User: My target is a DUF6950 domain-containing protein from Micavibrio aeruginosavorus: MIHKLKNWPGAFASALSHAQSKPFIWGENDCCLFACNCILAITGVDLARTFRGYNTANEATAHIAGYGGLYELVSAICREHGMPEIPPRQARRGDPVLFEGGFGLTLGICVGDKIVAPGRNSLSSYGILKGLHAWRIE

My starting binder is a nanobody: QVQLAESGGGLVQPGGSLRLSCSASGGLRGIEVVGWYRQAPGKQRELVASIINIGMTTTNYADSVKGRFTISRDNVEKRVYLEMNNLKPEDTAVYYCNAKRSGTDYWGQGTQVTVSS

Co-folded model of the target and the binder:
């Protein structure tokens, strides 16, 4: 169902470059929306289409709570779009990875041997061994 | 399953300070929101302060305590704190620790704070 576009490596690189120095902003550049923006660039599919439009941490956490947690939210969205859960160490460039970071449970994107996600003022990176769950984009 | 235990309440004079502590059984891993609520006799329970830890750390305070209270969490000690300064009689209440994990709320038993001459 969902698949990588022909020019996905360049589109992904552009999305990362655009996000590189963006501050964390709930409803604009938070971990979920950053991940979804990368996936949009890679696939042309906006996984966040049904929940964009919030502006606060409270609104974001209400969406997450409605699914029973961040893992449950990501798992449900990924299942809906044919993205099977895989071991994090098998994640490839562009695959979403859920990990526990310094800011709590966080959704990021694999860039090879690392996971990237928004920090306060720029993208932060983490080793792939921090991954708890990952999903495959074919 | 999360079990919360508050400590640090007591009797203090106006202008005084207290530090409340909340321990979480099994630690703070996977807890998305922690907070302090209070309930005075005859009043509804109200939010005092909260920390959201999911993808980023965000703190919130009730207007009545801004500048006087500070919430913090210590992942190593597995505790959440509420530093209360310049206490007023209006702050008298039972203070409850709250945690949210996977959409579920957990509550402590509460600790009494009394601000009186």
């Amino acid at each position: 169902m969902i698949h990588k576009l022909k020019n996905w490596p360049g589109a992904f690189a552009s999305a990362l470059s655009h996000a590189q120095s963006k501050p964390f902003i709930w409803g604009e550049n938070d971990c979920c929306l950053f991940a979804c923006n990368c996936i949009l660039a890679i696939t042309g599919v906006d996984l966040a289409r049904t929940f964009r439009g919030y502006n606060t941490a409270n609104e974001a956490t209400a969406h997450i709570a409605g699914y029973g947690g961040l893992y449950e939210l990501v798992s449900a969205i990924c299942r809906e779009h044919g993205m099977p859960e895989i071991p994090p160490r098998q994640a490839r460039r562009g695959d979403p990875v859920l990990f526990e970071g310094g800011f709590g449970l966080t959704l990021g994107i694999c860039v090879g041997d690392k996971i990237v996600a928004p920090g306060r003022n720029s993208l932060s990176s983490y080793g792939i061994l921090k991954g708890l769950h990952a999903w495959r984009i074919e | 399953q999360v079990q919360l235990a508050e400590s640090g309440g007591g009797l203090v004079q106006p202008g005084g300070s207290l530090r409340l502590s909340c321990s979480a059984s099994g630690g703070l891993r996977g807890i998305e929101v922690v907070g302090w609520y209070r309930q005075a006799p005859g009043k509804q329970r109200e939010l005092v302060a909260s920390i959201i830890n999911i993808g980023m750390t965000t703190t919130n305070y009730a207007d009545s305590v801004k500048g006087r209270f500070t919430i913090s969490r210590d992942n190593v000690e597995k505790r959440v704190y509420l530093e209360m300064n310049n206490l007023k009689p209006e702050d008298t209440a039972v203070y409850y620790c709250n945690a949210k994990r996977s959409g579920t709320d957990y509550w402590g038993q509460g600790t009494q704070v009394t601000v009186s001459s």

How does it sit on the target?

Reply: Mainly through CDR2. Numbering each chain sequentially, binder I52 rests against target A57 and T61, and binder I54 against target I64 and L70. Binder G55 forms backbone hydrogen bonds with target F103 and L105, while binder M56 nestles among target F24, F103, G119 and R120. Binder T58 hydrogen-bonds to target W26 and touches target A57. All structures and binding changes here are computed, with no measurement to confirm them.

User: What do the nanobody substitutions G55M and T57L do? G55 bonds to the target backbone, and T57 grazes target F103 and R120.

Reply: This design is predicted to bind far more weakly, with no reliable pose. Methionine may crowd the backbone pairing, though either substitution could be responsible.

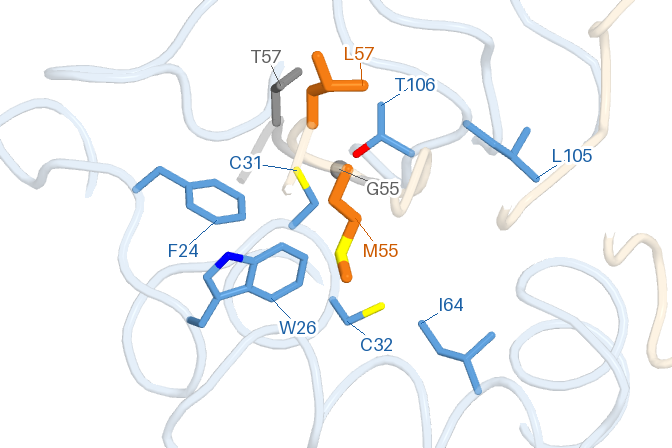
G55M and T57L near target F24, W26 and L105, with old side chains gray, new ones orange and target residues blue. Each close-up shows one of several predicted models, with close polar atoms joined by dashes; a bond that most other predictions lack is treated as absent in the text.

User: What about T57V with S102Y? In CDR3, S102 brushes target G68 and G69.

Reply: It is a much poorer predicted binder. Its placement is uncertain, so contacts cannot explain why.

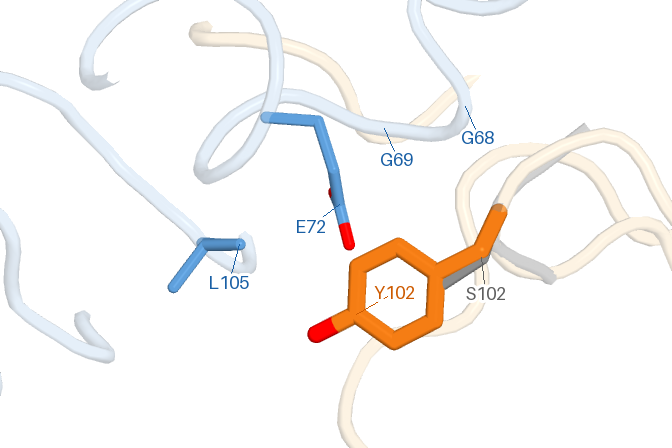
S102Y overlaid on the earlier pose, near target G68, G69 and E72.

User: And I52P with S102G? I52 lies against target A57 and T61.

Reply: The pair is predicted to be very damaging, and no dependable pose emerges. Proline may distort CDR2, while glycine could loosen CDR3.

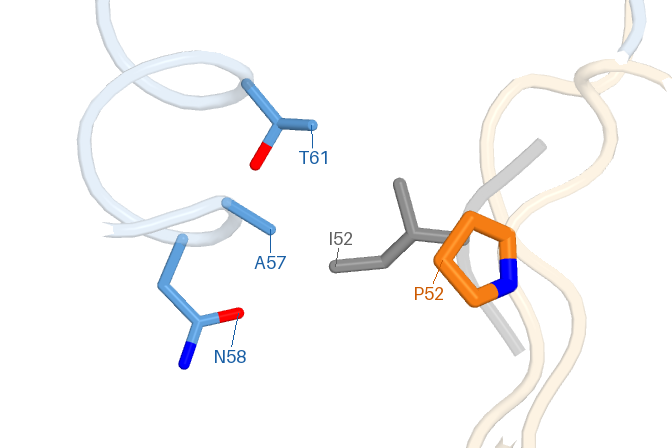
I52P overlaid on the earlier pose, beside target A57, N58 and T61.

User: How do T57S and S102Q fare at those two lightly touching positions?

Reply: The design is inferior by the score and cannot be placed reliably. The faint original contacts do not account for that.

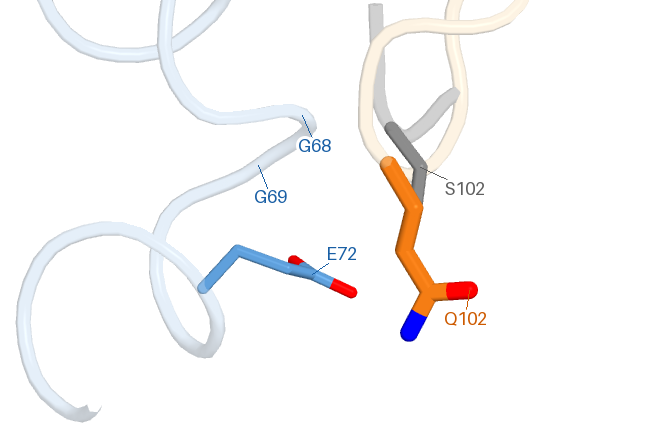
S102Q beside target G68, G69 and E72.

User: Suppose G55M comes with R29Y? In CDR1, R29 has no lasting target contact.

Reply: It is predicted to bind more weakly. Binder Y29 also finds no steady partner. Binder M55 touches target F24, W26, C31, C32 and I64, keeping the backbone bond to target L105 but not F103. The added packing may not repay the loss of glycine's flexibility.

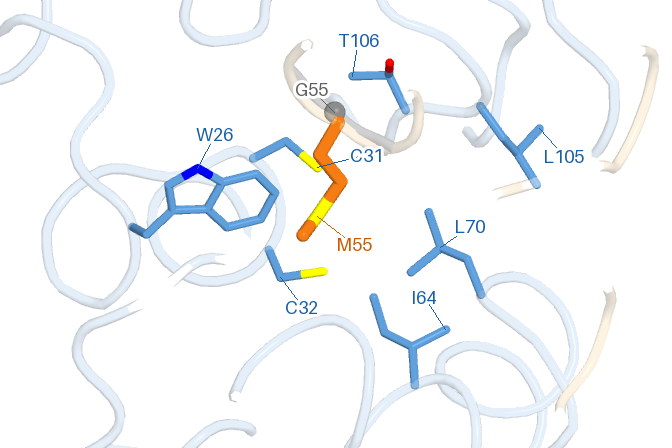
G55M among target W26, C31, I64 and L105.

User: What of I54V and M56L? I54 meets target I64 and L70, and M56 the patch around target F24.

Reply: This design is far inferior by the score, without a trustworthy pose. Both positions stay hydrophobic, suggesting that length or shape matters at one or both.

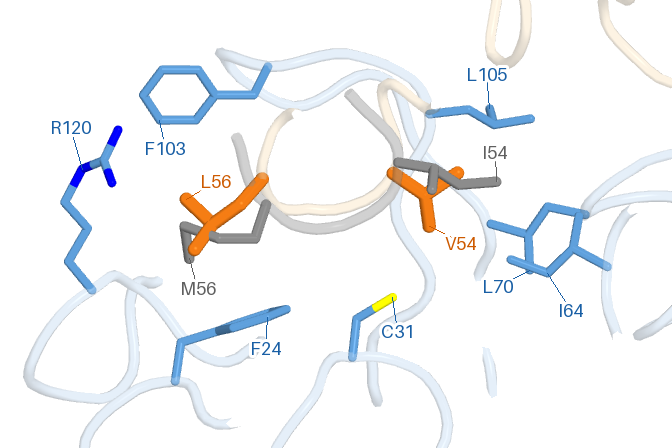
I54V and M56L near target F24, I64, L70 and F103.

User: And N53L with T58H? N53 skims target F103, G104 and L105, while T58 contacts target W26 and A57.

Reply: It is a better predicted binder and replaces the start as the working design. Binder L53 pairs backbones with target L105. Binder H58 still touches target A57 but lacks the bond to target W26, and binder G55 loses its bond to target F103. In CDR1, the G30 backbone now bonds to target E100, while E32 touches target G69 and bonds to the target L70 backbone. The pair may reseat the nanobody so that CDR1 engages.

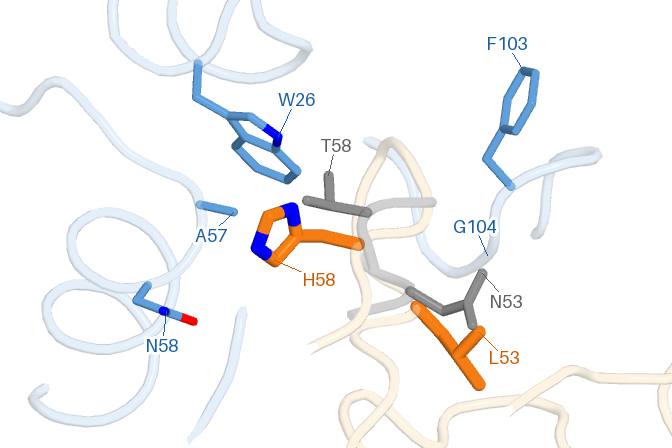
N53L and T58H near target W26, A57, F103 and G104.

User: What happens with L53E and H58V, at the contacts with target L105 and A57?

Reply: They are predicted to be very damaging, leaving no credible pose. A charge near target F103 and L105 may be costly, but valine's effect cannot be separated out.

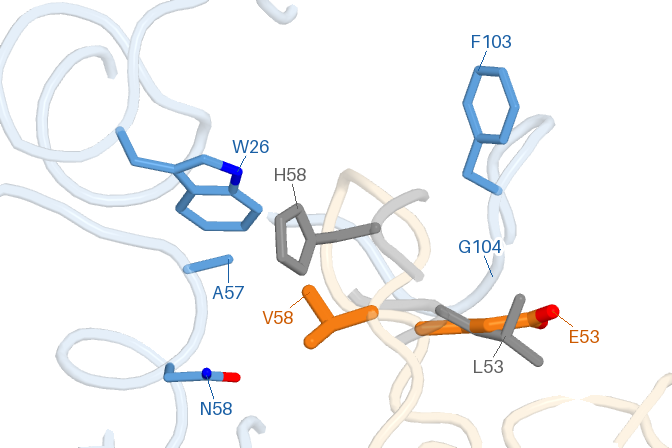
L53E and H58V near target W26, A57 and F103.

User: How about H58W with G103T? H58 leans on target A57, and binder G103 pairs backbones with target G68.

Reply: The design is predicted to bind much more weakly, and its pose is unresolved. Either larger side chain could crowd a close contact.

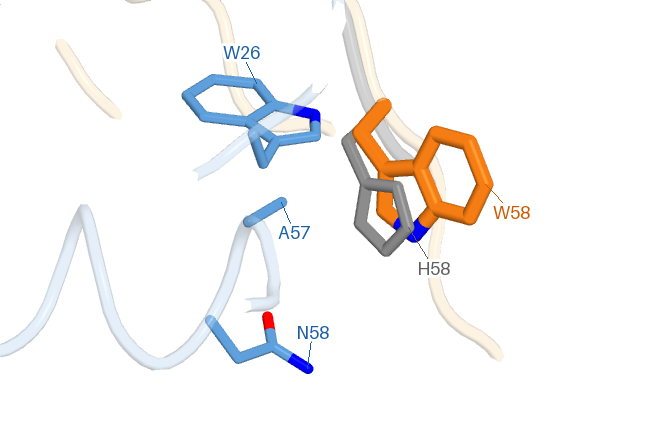
H58W overlaid on the earlier pose, near target W26, A57 and N58.

User: And I54H with H58Q, where the old residues touch target I64 and A57?

Reply: By the score, this is far inferior, with no reliable placement. Polar histidine may suit the hydrophobic surface at target I64 poorly, though glutamine could contribute.

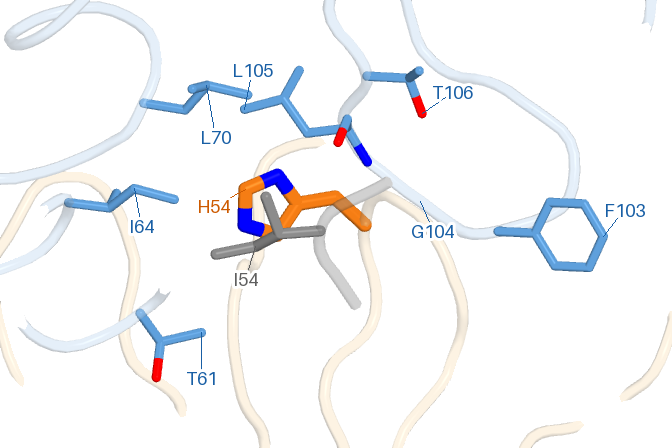
I54H overlaid on the earlier pose, near target I64, L70 and L105.

User: What do I52L and S102M do? I52 contacts target A57 and T61, and S102 grazes target G68 and E72.

Reply: They give a much poorer predicted binder whose pose is uncertain. Isoleucine's branching or serine's small size may matter.

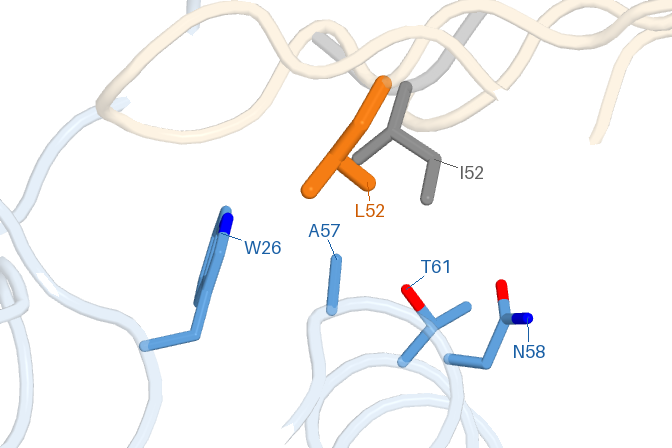
I52L beside target W26, A57 and T61.

User: What about L28F and G30A in CDR1? L28 brushes target E100, to which the G30 backbone bonds.

Reply: The pair is predicted to be advantageous and joins the working design. Both contacts persist, and binder framework residue N75 gains a hydrogen bond to the target G102 backbone. Alanine may stiffen the loop, but neither substitution is tested alone.

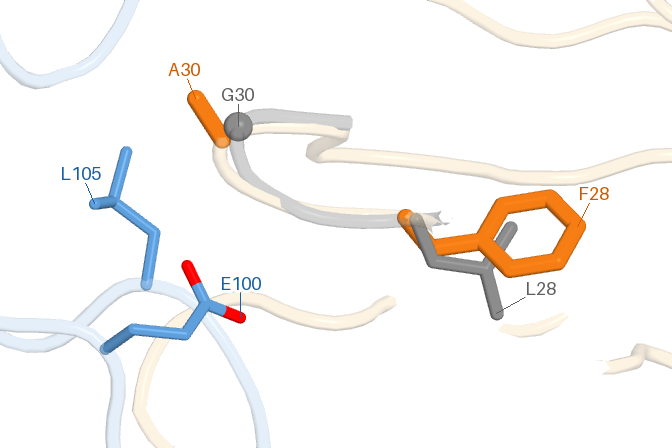
L28F and G30A near target E100 and L105.

User: And R29I with T104R? R29 now skims target E100 and L132, while T104 has no steady target partner.

Reply: This design is predicted to bind more tightly and becomes the working design. Binder I29 makes the same faint contacts and R104 makes no steady ones, so their contacts leave the gain unexplained.

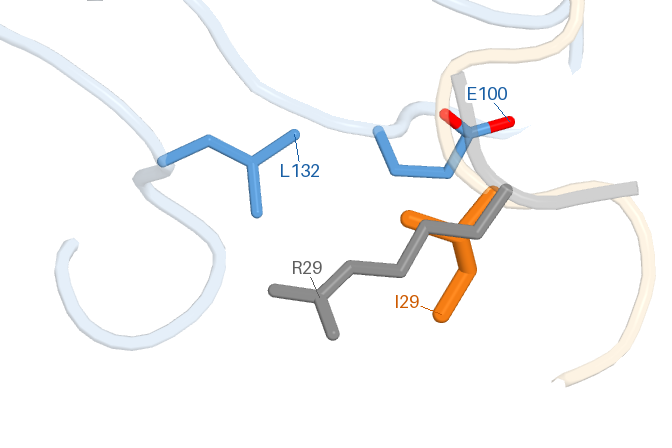
R29I near target E100 and L132.

User: Suppose L53E comes with S102Y? L53 pairs with target L105, and S102 now hydrogen-bonds to target E72.

Reply: That is inferior by the score. Binder E53 keeps the backbone pairing, while Y102 trades target E72 for packing against target Y71 and H133 and a bond to the latter. Packing shifts elsewhere too: binder E32 and I54 gain target L70, but binder M56 loses target G119, and binder N75 loses its bond. The losses, or the added charge, may outweigh the gains.

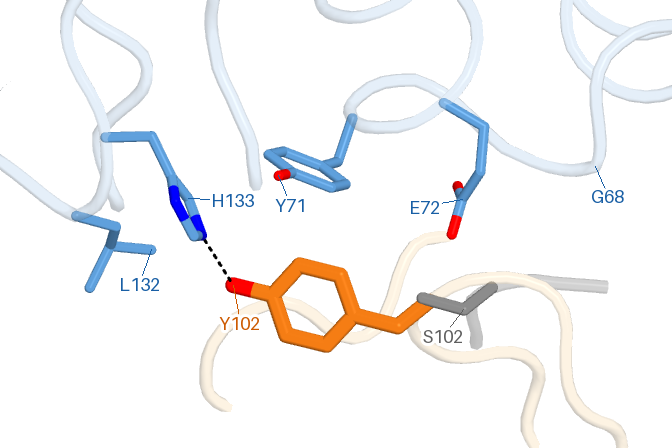
S102Y near target Y71, E72 and H133.

User: How do I52V and G103T fare, at the contacts with target A57 and G68?

Reply: The result is a poorer predicted binder. Binder V52 touches target T61 instead of A57, while T103 keeps the backbone bond and also presses against target G68. Valine may be too short, or threonine may strain CDR3.

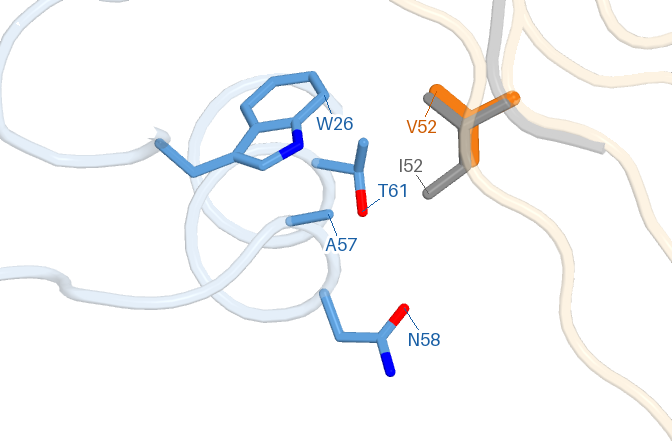
I52V near target A57 and T61.

User: What of I29L and H58N? I29 grazes target E100 and L132, and H58 rests on target A57.

Reply: They are predicted to be very damaging. Binder L29 lies against target E100 and binder N58 keeps target A57, but binder M56 loses a contact with target W26 that the working design has. That lost aromatic packing may contribute.

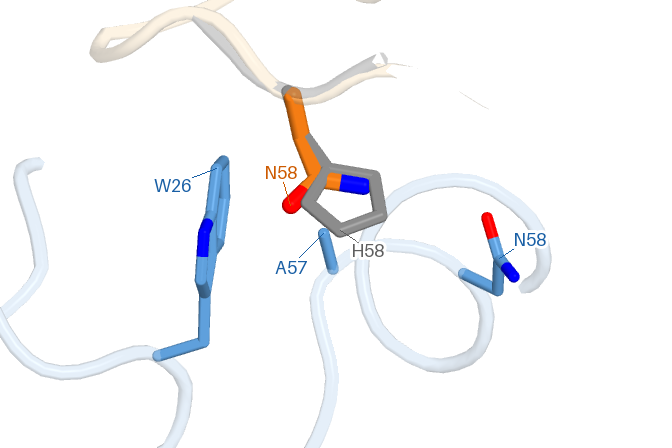
H58N near target W26, A57 and N58.

User: And E32D with G103Q? E32 touches target G69 and L105 and bonds to the target L70 backbone, near the like charge of target E72. G103 pairs with target G68.

Reply: The design is predicted to bind far more weakly. Binder D32 only skims the target, probably being too short to make the bond. Binder Q103 keeps its backbone bond and adds packing against target G68, while binder M56 again loses target W26.

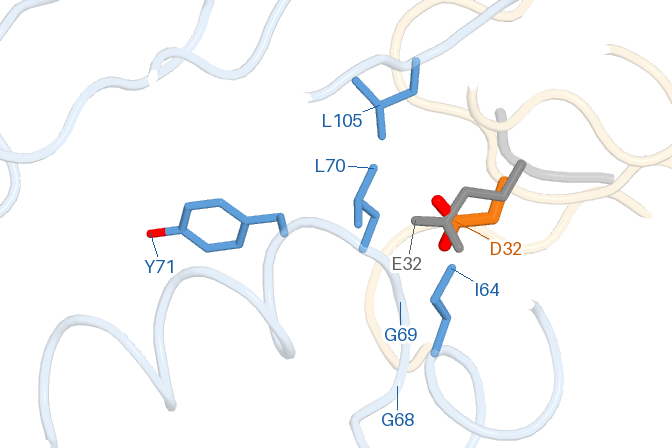
E32D near target G69, L70 and L105.

User: What about G55I and M56Y? G55 pairs with target L105, and M56 sits among target F24, W26, F103, G119 and R120.

Reply: This is far inferior by the score, with no dependable pose. Two larger neighbours may overfill the site.

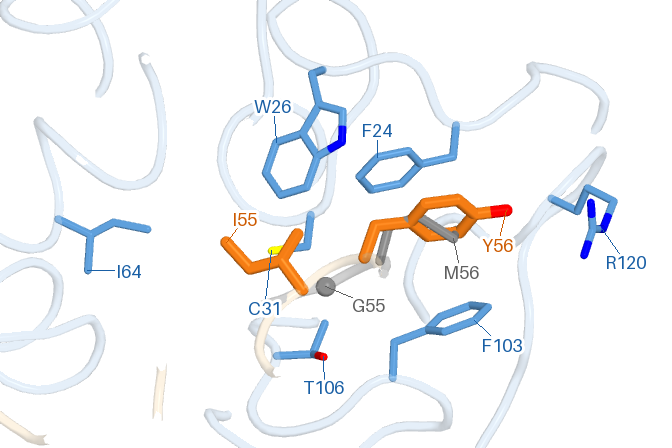
G55I and M56Y near target F24, W26, F103 and R120.

User: Which design comes out best?

Reply: The working design, carrying L28F, R29I, G30A, N53L, T58H and T104R. It is far superior to the start by the score, and its interface is modelled with confidence.

Its sequence is: QVQLAESGGGLVQPGGSLRLSCSASGGFIAIEVVGWYRQAPGKQRELVASIILIGMTHTNYADSVKGRFTISRDNVEKRVYLEMNNLKPEDTAVYYCNAKRSGRDYWGQGTQVTVSS

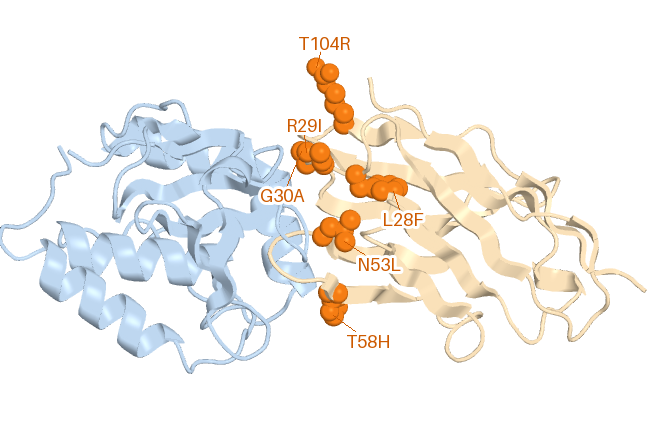
The final complex, with the target pale blue, the binder pale orange and side chains that differ from the start as orange spheres.

User: So what does this target want from a binder?

Reply: The predictions favor a closely fitted, largely hydrophobic CDR2. Binder I52 and H58 meet target A57, binder I54 meets target I64, and flexible binder M56 lies among target F24, W26 and F103. Binder L53 and G55 pair backbones with target L105.

Around that core, they favor hydrogen bonds: from the long binder E32 side chain to the target L70 backbone, from the binder A30 backbone to target E100, and from small binder S102 and G103 to target E72 and G68. Framework N60 and N75 add bonds to target N58 and G102.

Because the substitutions come in pairs, preferences at single positions remain inferences. With that caution, the predictions favor keeping binder T57 and H58, and avoiding bulk at binder positions 55, 102 and 103, negative charge at 53, a shorter acid at 32, and even modest reshaping of I52, I54 or M56.